# Designing a minibinder against Cas2

The target is the CRISPR-associated endoribonuclease Cas2 from Gammaproteobacteria.

Target sequence: MAKTTEVIIAYDIEDNKTRTRLFNQLKDVGMISIQKSVMWGRLLPADIKLAKRILSSEIESGNDKVFILVSKLSENAQFYGLAPDFEEYDGHGIF

Starting binder: MSRYEKIRKLIEEGKYKEALEEFIKLLPEEPDESTELAKLIKLFFEAMAKGKIKNSEDFEIEYFQ

Structure prediction before any mutation:
Amino acid sequence: MAKTTEVIIAYDIEDNKTRTRLFNQLKDVGMISIQKSVMWGRLLPADIKLAKRILSSEIESGNDKVFILVSKLSENAQFYGLAPDFEEYDGHGIF
Amino acid sequence: MSRYEKIRKLIEEGKYKEALEEFIKLLPEEPDESTELAKLIKLFFEAMAKGKIKNSEDFEIEYFQ
């Protein structure tokens, strides 16, 4: 059975177009915005690898920074069938 | 005291493993404290820039710059 893992990505990217593109790419991976420039999701291992590739391809060395935090805690059983109590941050029109 | 405040104090004490473990558990449960989340993210970035956060049995972290 495929096991999903909680992932948090936070970024500080100067270029607006790059930041918007990253936001949309992370949403396509399956993450949601929980705060300006903070994304959360439950991702399969393959999607975590994809997210890391996206992060490394989008940041500009010396100006941008990002971290990805991957939980190893017991994640699937506690969230099985239930969504976290997040209210998605309003980034739909602005990023 | 709020759970965000607990995490901030753990960071101040250099207990980064414990801080991140609490942070991971907090996010599904505490959606209404957005300014506190931003403060914690800033502190985590600062700690990572100084090389103070390492992987543990409970999480993996990767920092890109």

Every structure and binding outcome here comes from computed prediction rather than measurement.

## Trial 1: L27->V

For the L27->V variant, predicted binding improves. In the binder's second helix, leucine touches the target's I8, I34 and F86. Valine keeps I8 and I34 but meets W40 instead of F86, so a shorter hydrophobic side chain may fit this patch better. The mutation is carried forward.

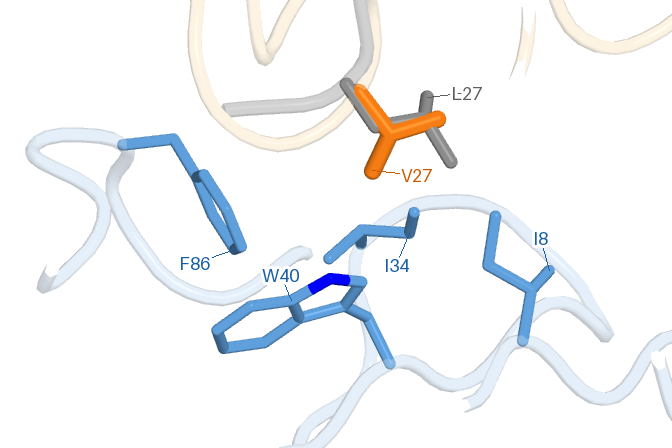
L27->V beside target I8, I34, W40 and F86, with the old side chain gray, the new one orange and target residues blue. Throughout, dashed lines are the polar contacts of just the one model drawn; the text follows the consensus of the predictions, so the two can differ.

## Trial 2: E60->Y

With E60->Y in place, the binder is predicted to bind far worse. The glutamate, on the binder's strand, makes a backbone hydrogen bond to target V70 and a salt bridge to target K72. Tyrosine has no negative charge to offer, and the variant cannot be placed reliably. E60 stays.

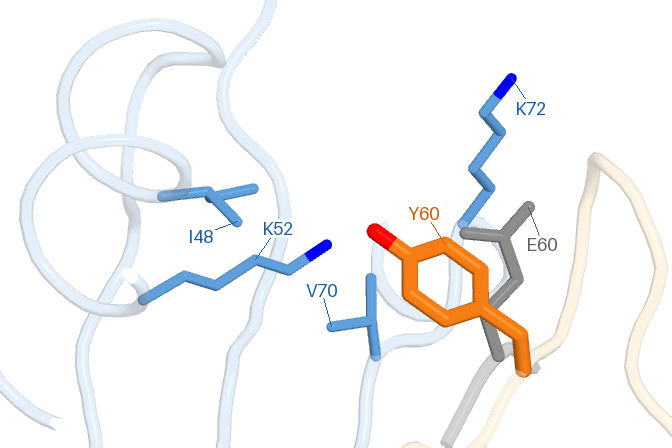
E60->Y with target I48, K52, V70 and K72.

## Trial 3: E60->V

All told, the E60->V variant is expected to bind much more weakly. Valine suits a strand and preserves the backbone bond to target V70, but all contact with target K72 disappears. Backbone pairing alone appears insufficient here, and the mutation is dropped.

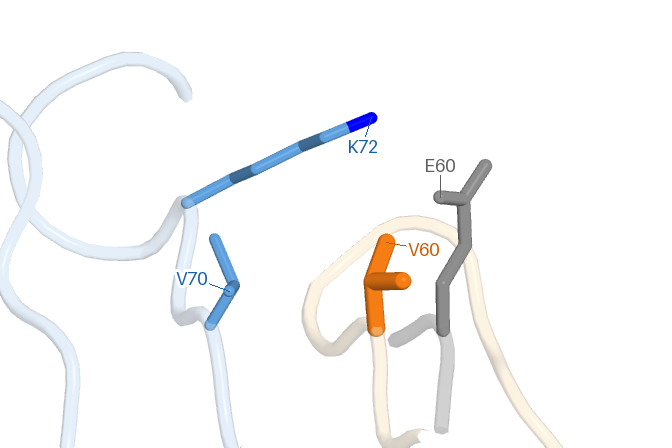
E60->V with target V70 and K72.

## Trial 4: E62->K

If E62->K were made, predicted binding would be badly compromised. Further along the strand, E62 forms a salt bridge with target K52 and a backbone hydrogen bond with target I68. Lysine reverses the charge, plausibly turning attraction into repulsion, and no dependable binding arrangement emerges. E62 stays.

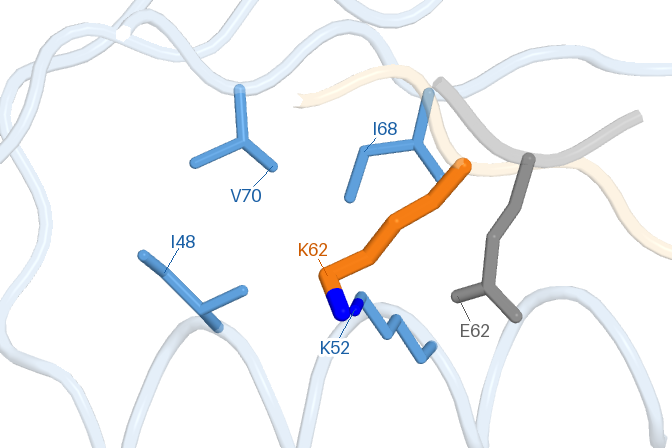
E62->K laid onto the earlier design's pose, with target I48, K52, I68 and V70.

## Trial 5: E62->A + F64->L

The modeled complex suggests that E62->A + F64->L greatly loosens binding. Alanine loses the links to target K52 and I68, merely grazing V66. Leucine meets target I59, whereas phenylalanine lay against L55, S56 and V66 and hydrogen-bonded to the V66 backbone. This end of the strand seems to come unpaired, though neither mutation can be blamed alone. Both are dropped.

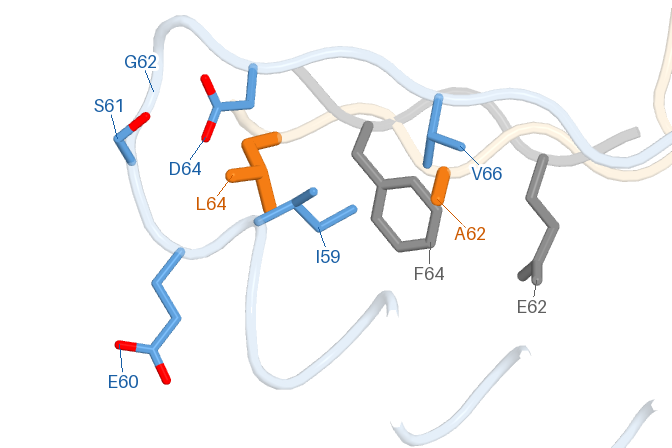
E62->A + F64->L, with the old binder laid onto the new pose and target I59, E60, S61, G62, D64 and V66 drawn.

## Trial 6: F23->V + I24->L

For the F23->V + I24->L variant, predicted binding deteriorates sharply. In the second helix, F23 covers target I8 and L69, while I24 touches L69 and S71. V23 makes no lasting contact, and L24 meets I8 instead. Both thus leave L69, which may explain the combined loss. Neither is kept.

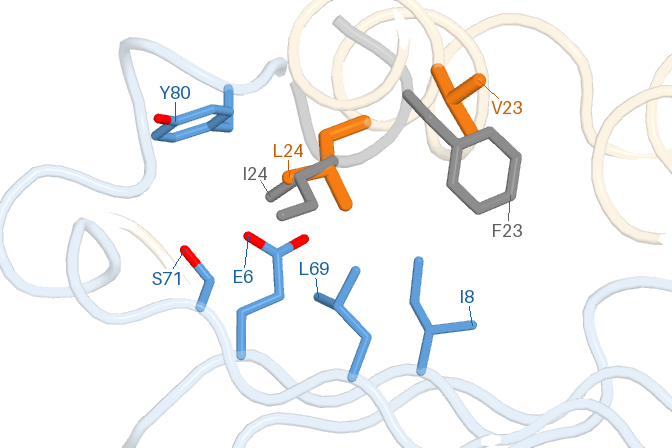
F23->V + I24->L with target E6, I8, L69, S71 and Y80.

## Trial 7: E60->L

With E60->L in place, the binder is expected to bind far worse, and its position becomes uncertain. Leucine could lie along the hydrocarbon stem of target K72, but it cannot pair with the charged tip as glutamate does. It is not kept.

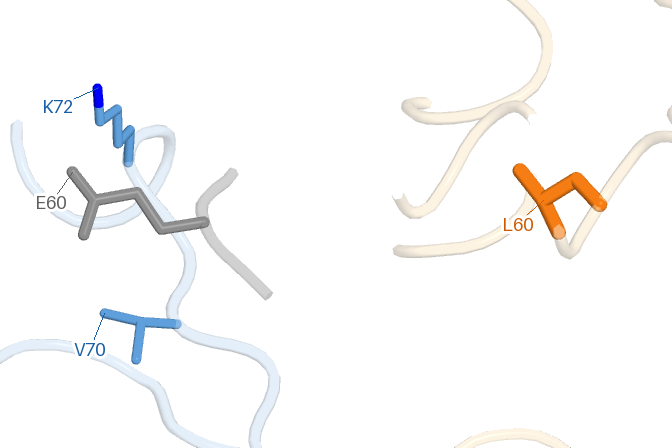
E60->L laid onto the earlier design's pose, with target V70 and K72.

## Trial 8: I61->Q

All told, the I61->Q variant is predicted to bind much more weakly. This strand residue rests on the target's hydrophobic F67 and L69. Glutamine yields no trustworthy placement, perhaps because its polar amide is costly to bury there. I61 stays.

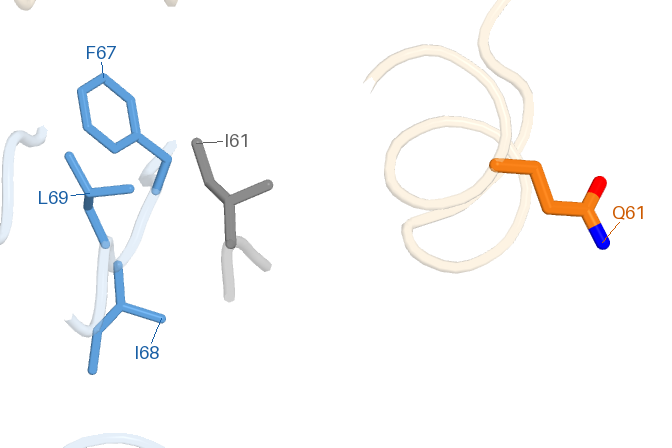
I61->Q laid onto the earlier design's pose, with target F67, I68 and L69.

## Trial 9: I41->T

If I41->T were made, predicted binding would improve. In the third helix, isoleucine contacts target A10, V38 and F67. Threonine, also branched but smaller and more polar, keeps A10 and F67, while binder L37 gains a hydrogen bond involving the backbone with target Q35. Less bulk may let the helix settle differently. The mutation joins V27 in the best design so far.

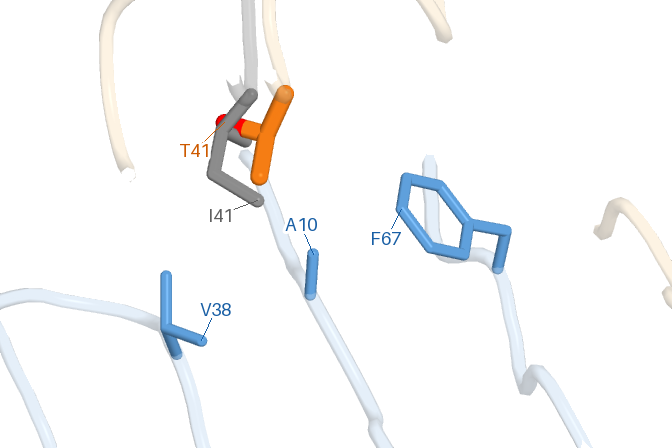
I41->T with target A10, V38 and F67.

## Trial 10: I24->V

The modeled complex suggests that I24->V greatly loosens binding. In the best design so far, I24 reaches target L69, S71 and L73. Valine, one carbon shorter, no longer reaches L73. Reach may matter here, although this small difference hardly explains so large a loss. I24 stays.

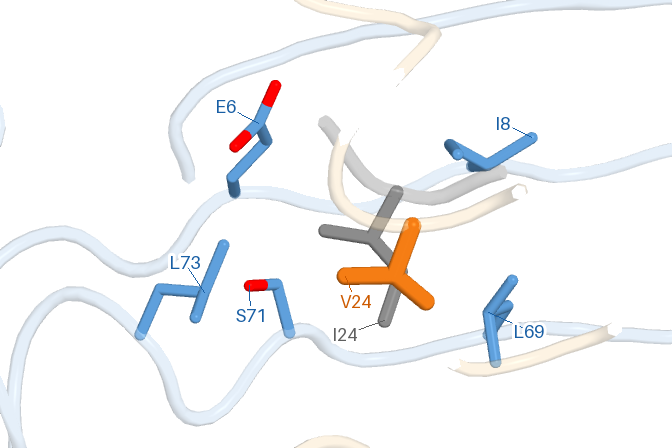
I24->V with target E6, I8, L69, S71 and L73.

## Trial 11: F59->R

For the F59->R variant, predicted binding deteriorates severely. Near the start of the binder's strand, F59 lies against target L69. Arginine puts a flexible, charged group in place of that hydrophobic ring, a likely reason the variant finds no well-defined position. It is dropped.

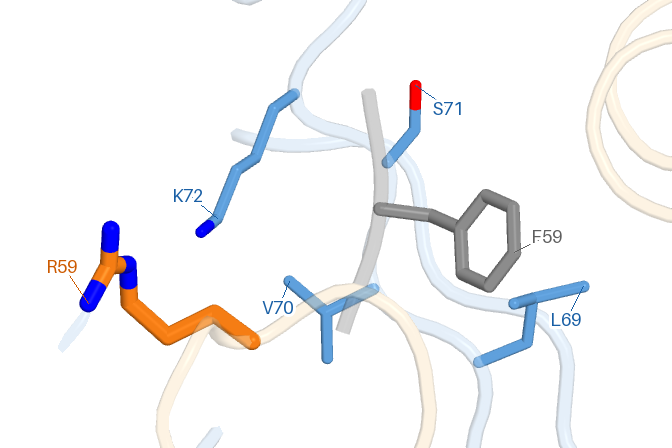
F59->R laid onto the earlier design's pose, with target L69, V70, S71 and K72.

## Trial 12: E60->M

With E60->M in place, the binder is predicted to bind far worse, and its placement is unreliable. Glutamate bonds to the target V70 backbone and leans on K72, though the salt bridge is not seen in this comparison. Methionine is similarly long and flexible but neutral, suggesting that length cannot replace charge. E60 stays.

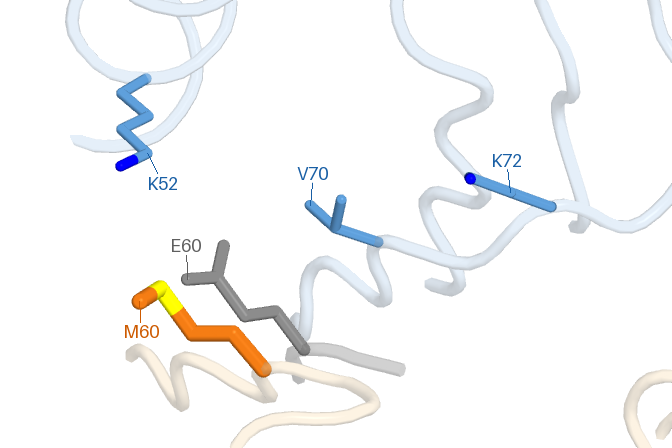
E60->M with target K52, V70 and K72.

## Trial 13: I61->A

All told, the I61->A variant is expected to bind much more weakly, with no convincing arrangement on the target. Alanine is nonpolar but probably too small to cover target F67 and L69 as isoleucine does. Avoiding polarity is apparently not enough, and the mutation is discarded.

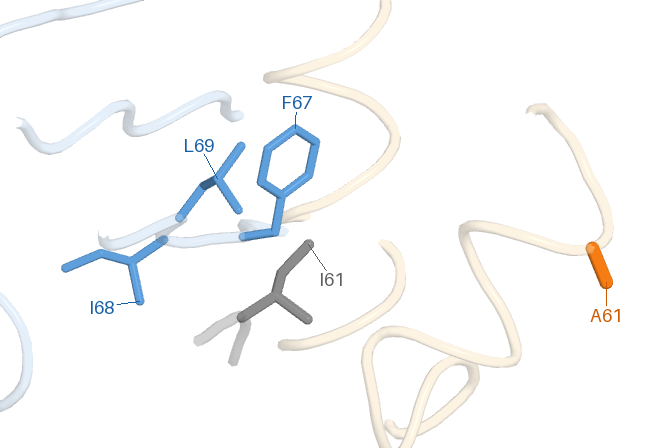
I61->A laid onto the earlier design's pose, with target F67, I68 and L69.

## Trial 14: L20->F

If L20->F were made, predicted binding would be heavily compromised. In the second helix, leucine only brushes target L69, whereas phenylalanine engages both F67 and L69. New contacts also appear elsewhere, but binder F23 loses L69 and binder I24 loses L69 and S71. The ring may displace more useful neighbors, so added contacts need not mean a better interface. L20 stays.

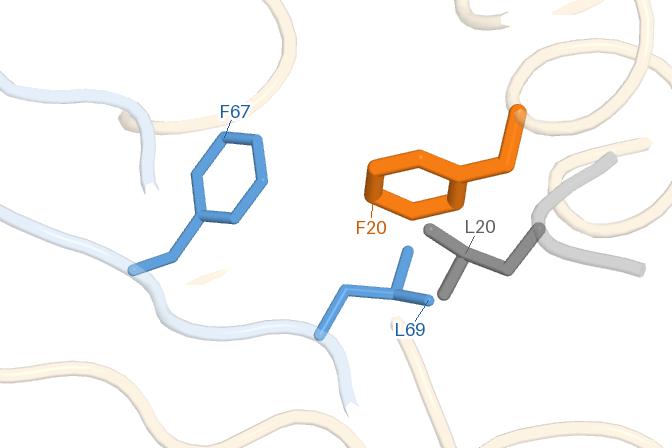
L20->F with target F67 and L69.

## Trial 15: E57->P + E62->H

The modeled complex suggests that E57->P + E62->H greatly loosens binding. Loop position 57 scarcely meets target K72 with either residue. H62 keeps the backbone bond to target I68 but exchanges the K52 salt bridge for a hydrogen bond. Losing the charge is a plausible cause, though proline could also strain the loop. Neither is kept.

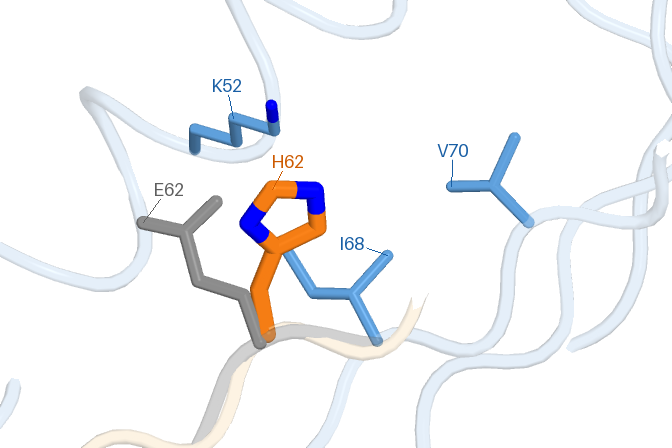
E62->H with target K52, I68 and V70.

## Trial 16: E21->I + I61->V

For the E21->I + I61->V variant, predicted binding improves. In the second helix, E21 hardly reaches target L73, while isoleucine offers it a hydrophobic partner. On the strand, V61 gives up target F67 but holds L69, apparently retaining enough nonpolar bulk. Binder L20 also settles against L69, and binder L37 loses its hydrogen bond to Q35. The gain belongs to the pair, and both are carried forward.

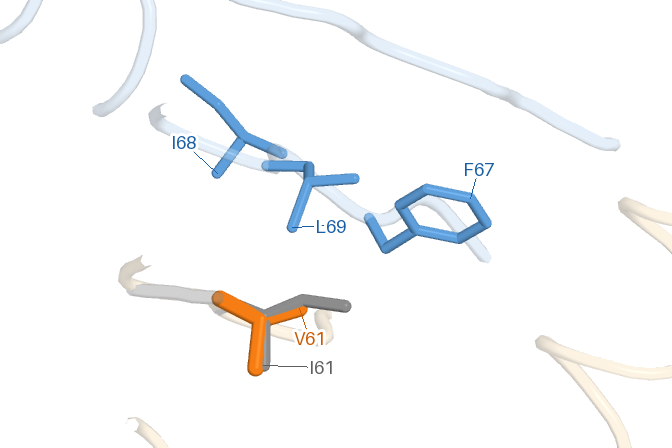
I61->V with target F67, I68 and L69.

## Trial 17: Y63->F + F64->I

With Y63->F + F64->I in place, the binder is predicted to bind about the same. F63 still touches target K65, so the tyrosine hydroxyl seems dispensable. I64 trades target L55 and S56 for I59 and V66 while preserving the backbone bond to V66. The strand's end appears to tolerate this change with its pairing intact. The best design so far stands.

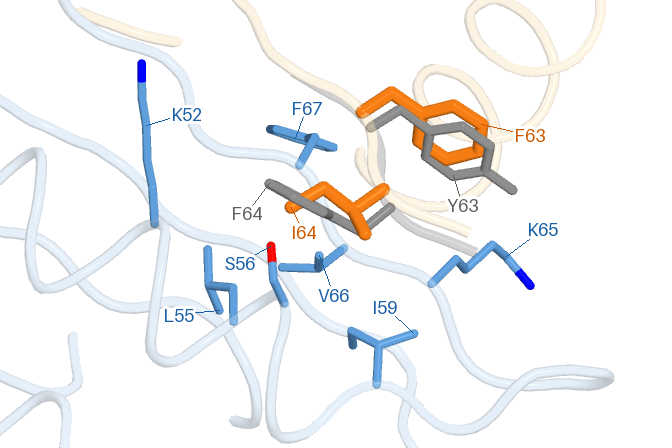
Y63->F + F64->I with target K52, L55, S56, I59, K65, V66 and F67.

## Trial 18: E60->R

All told, the E60->R variant is expected to bind much more weakly. The backbone bond to target V70 survives, but the K72 salt bridge goes and arginine's positive charge lies near target K52. Binder F64 also leaves target L55 and S56. Repulsion probably adds to the loss of attraction, and E60 stays.

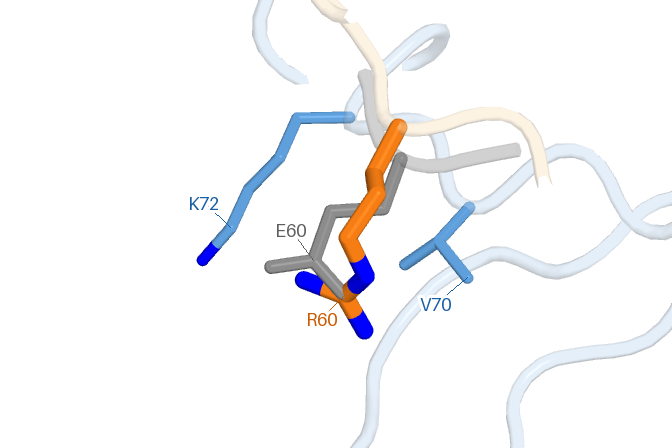
E60->R with target V70 and K72.

## The final design

The best design overall carries E21->I + L27->V + I41->T + I61->V. It is predicted to bind far better than the starting binder, and its interface is modeled with confidence.

Final binder: MSRYEKIRKLIEEGKYKEALIEFIKLVPEEPDESTELAKLTKLFFEAMAKGKIKNSEDFEVEYFQ

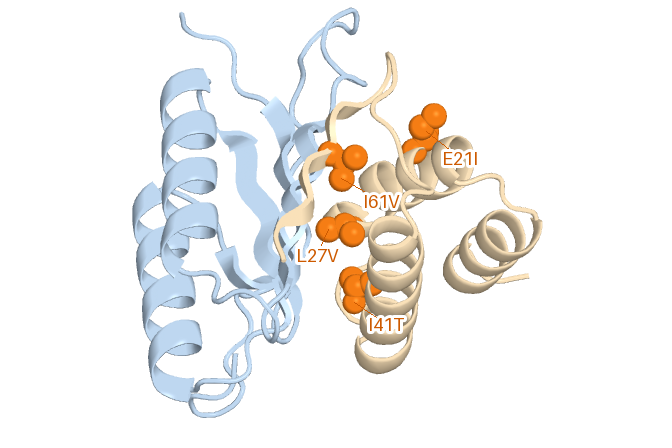
The whole final complex, with the target pale blue, the binder pale orange and side chains that differ from the start as orange spheres.

## What this target wants from a binder

The predictions favor a binder strand that pairs with the target backbone at V66, I68 and V70, with glutamates at binder positions 60 and 62 facing target K72 and K52. Every variant that replaces either glutamate, whether with a neutral or a positive residue, is predicted to be far worse.

They also favor hydrophobic cover over target I8, F67, L69 and L73. Binder L20, F23, I24, F59 and V61 surround L69, and I21 adds to the cover on L73. Binder F44, F45 and M48 lie against F67, although no trial tests them. Position 61 accepts isoleucine or, alongside I21, valine. Position 64 accepts phenylalanine or, alongside F63, isoleucine.

Size needs judging at each position. The predictions prefer the smaller valine at binder position 27 and threonine at 41, but argue against shortening 24, enlarging 20, putting arginine at 59, or making 61 polar or very small.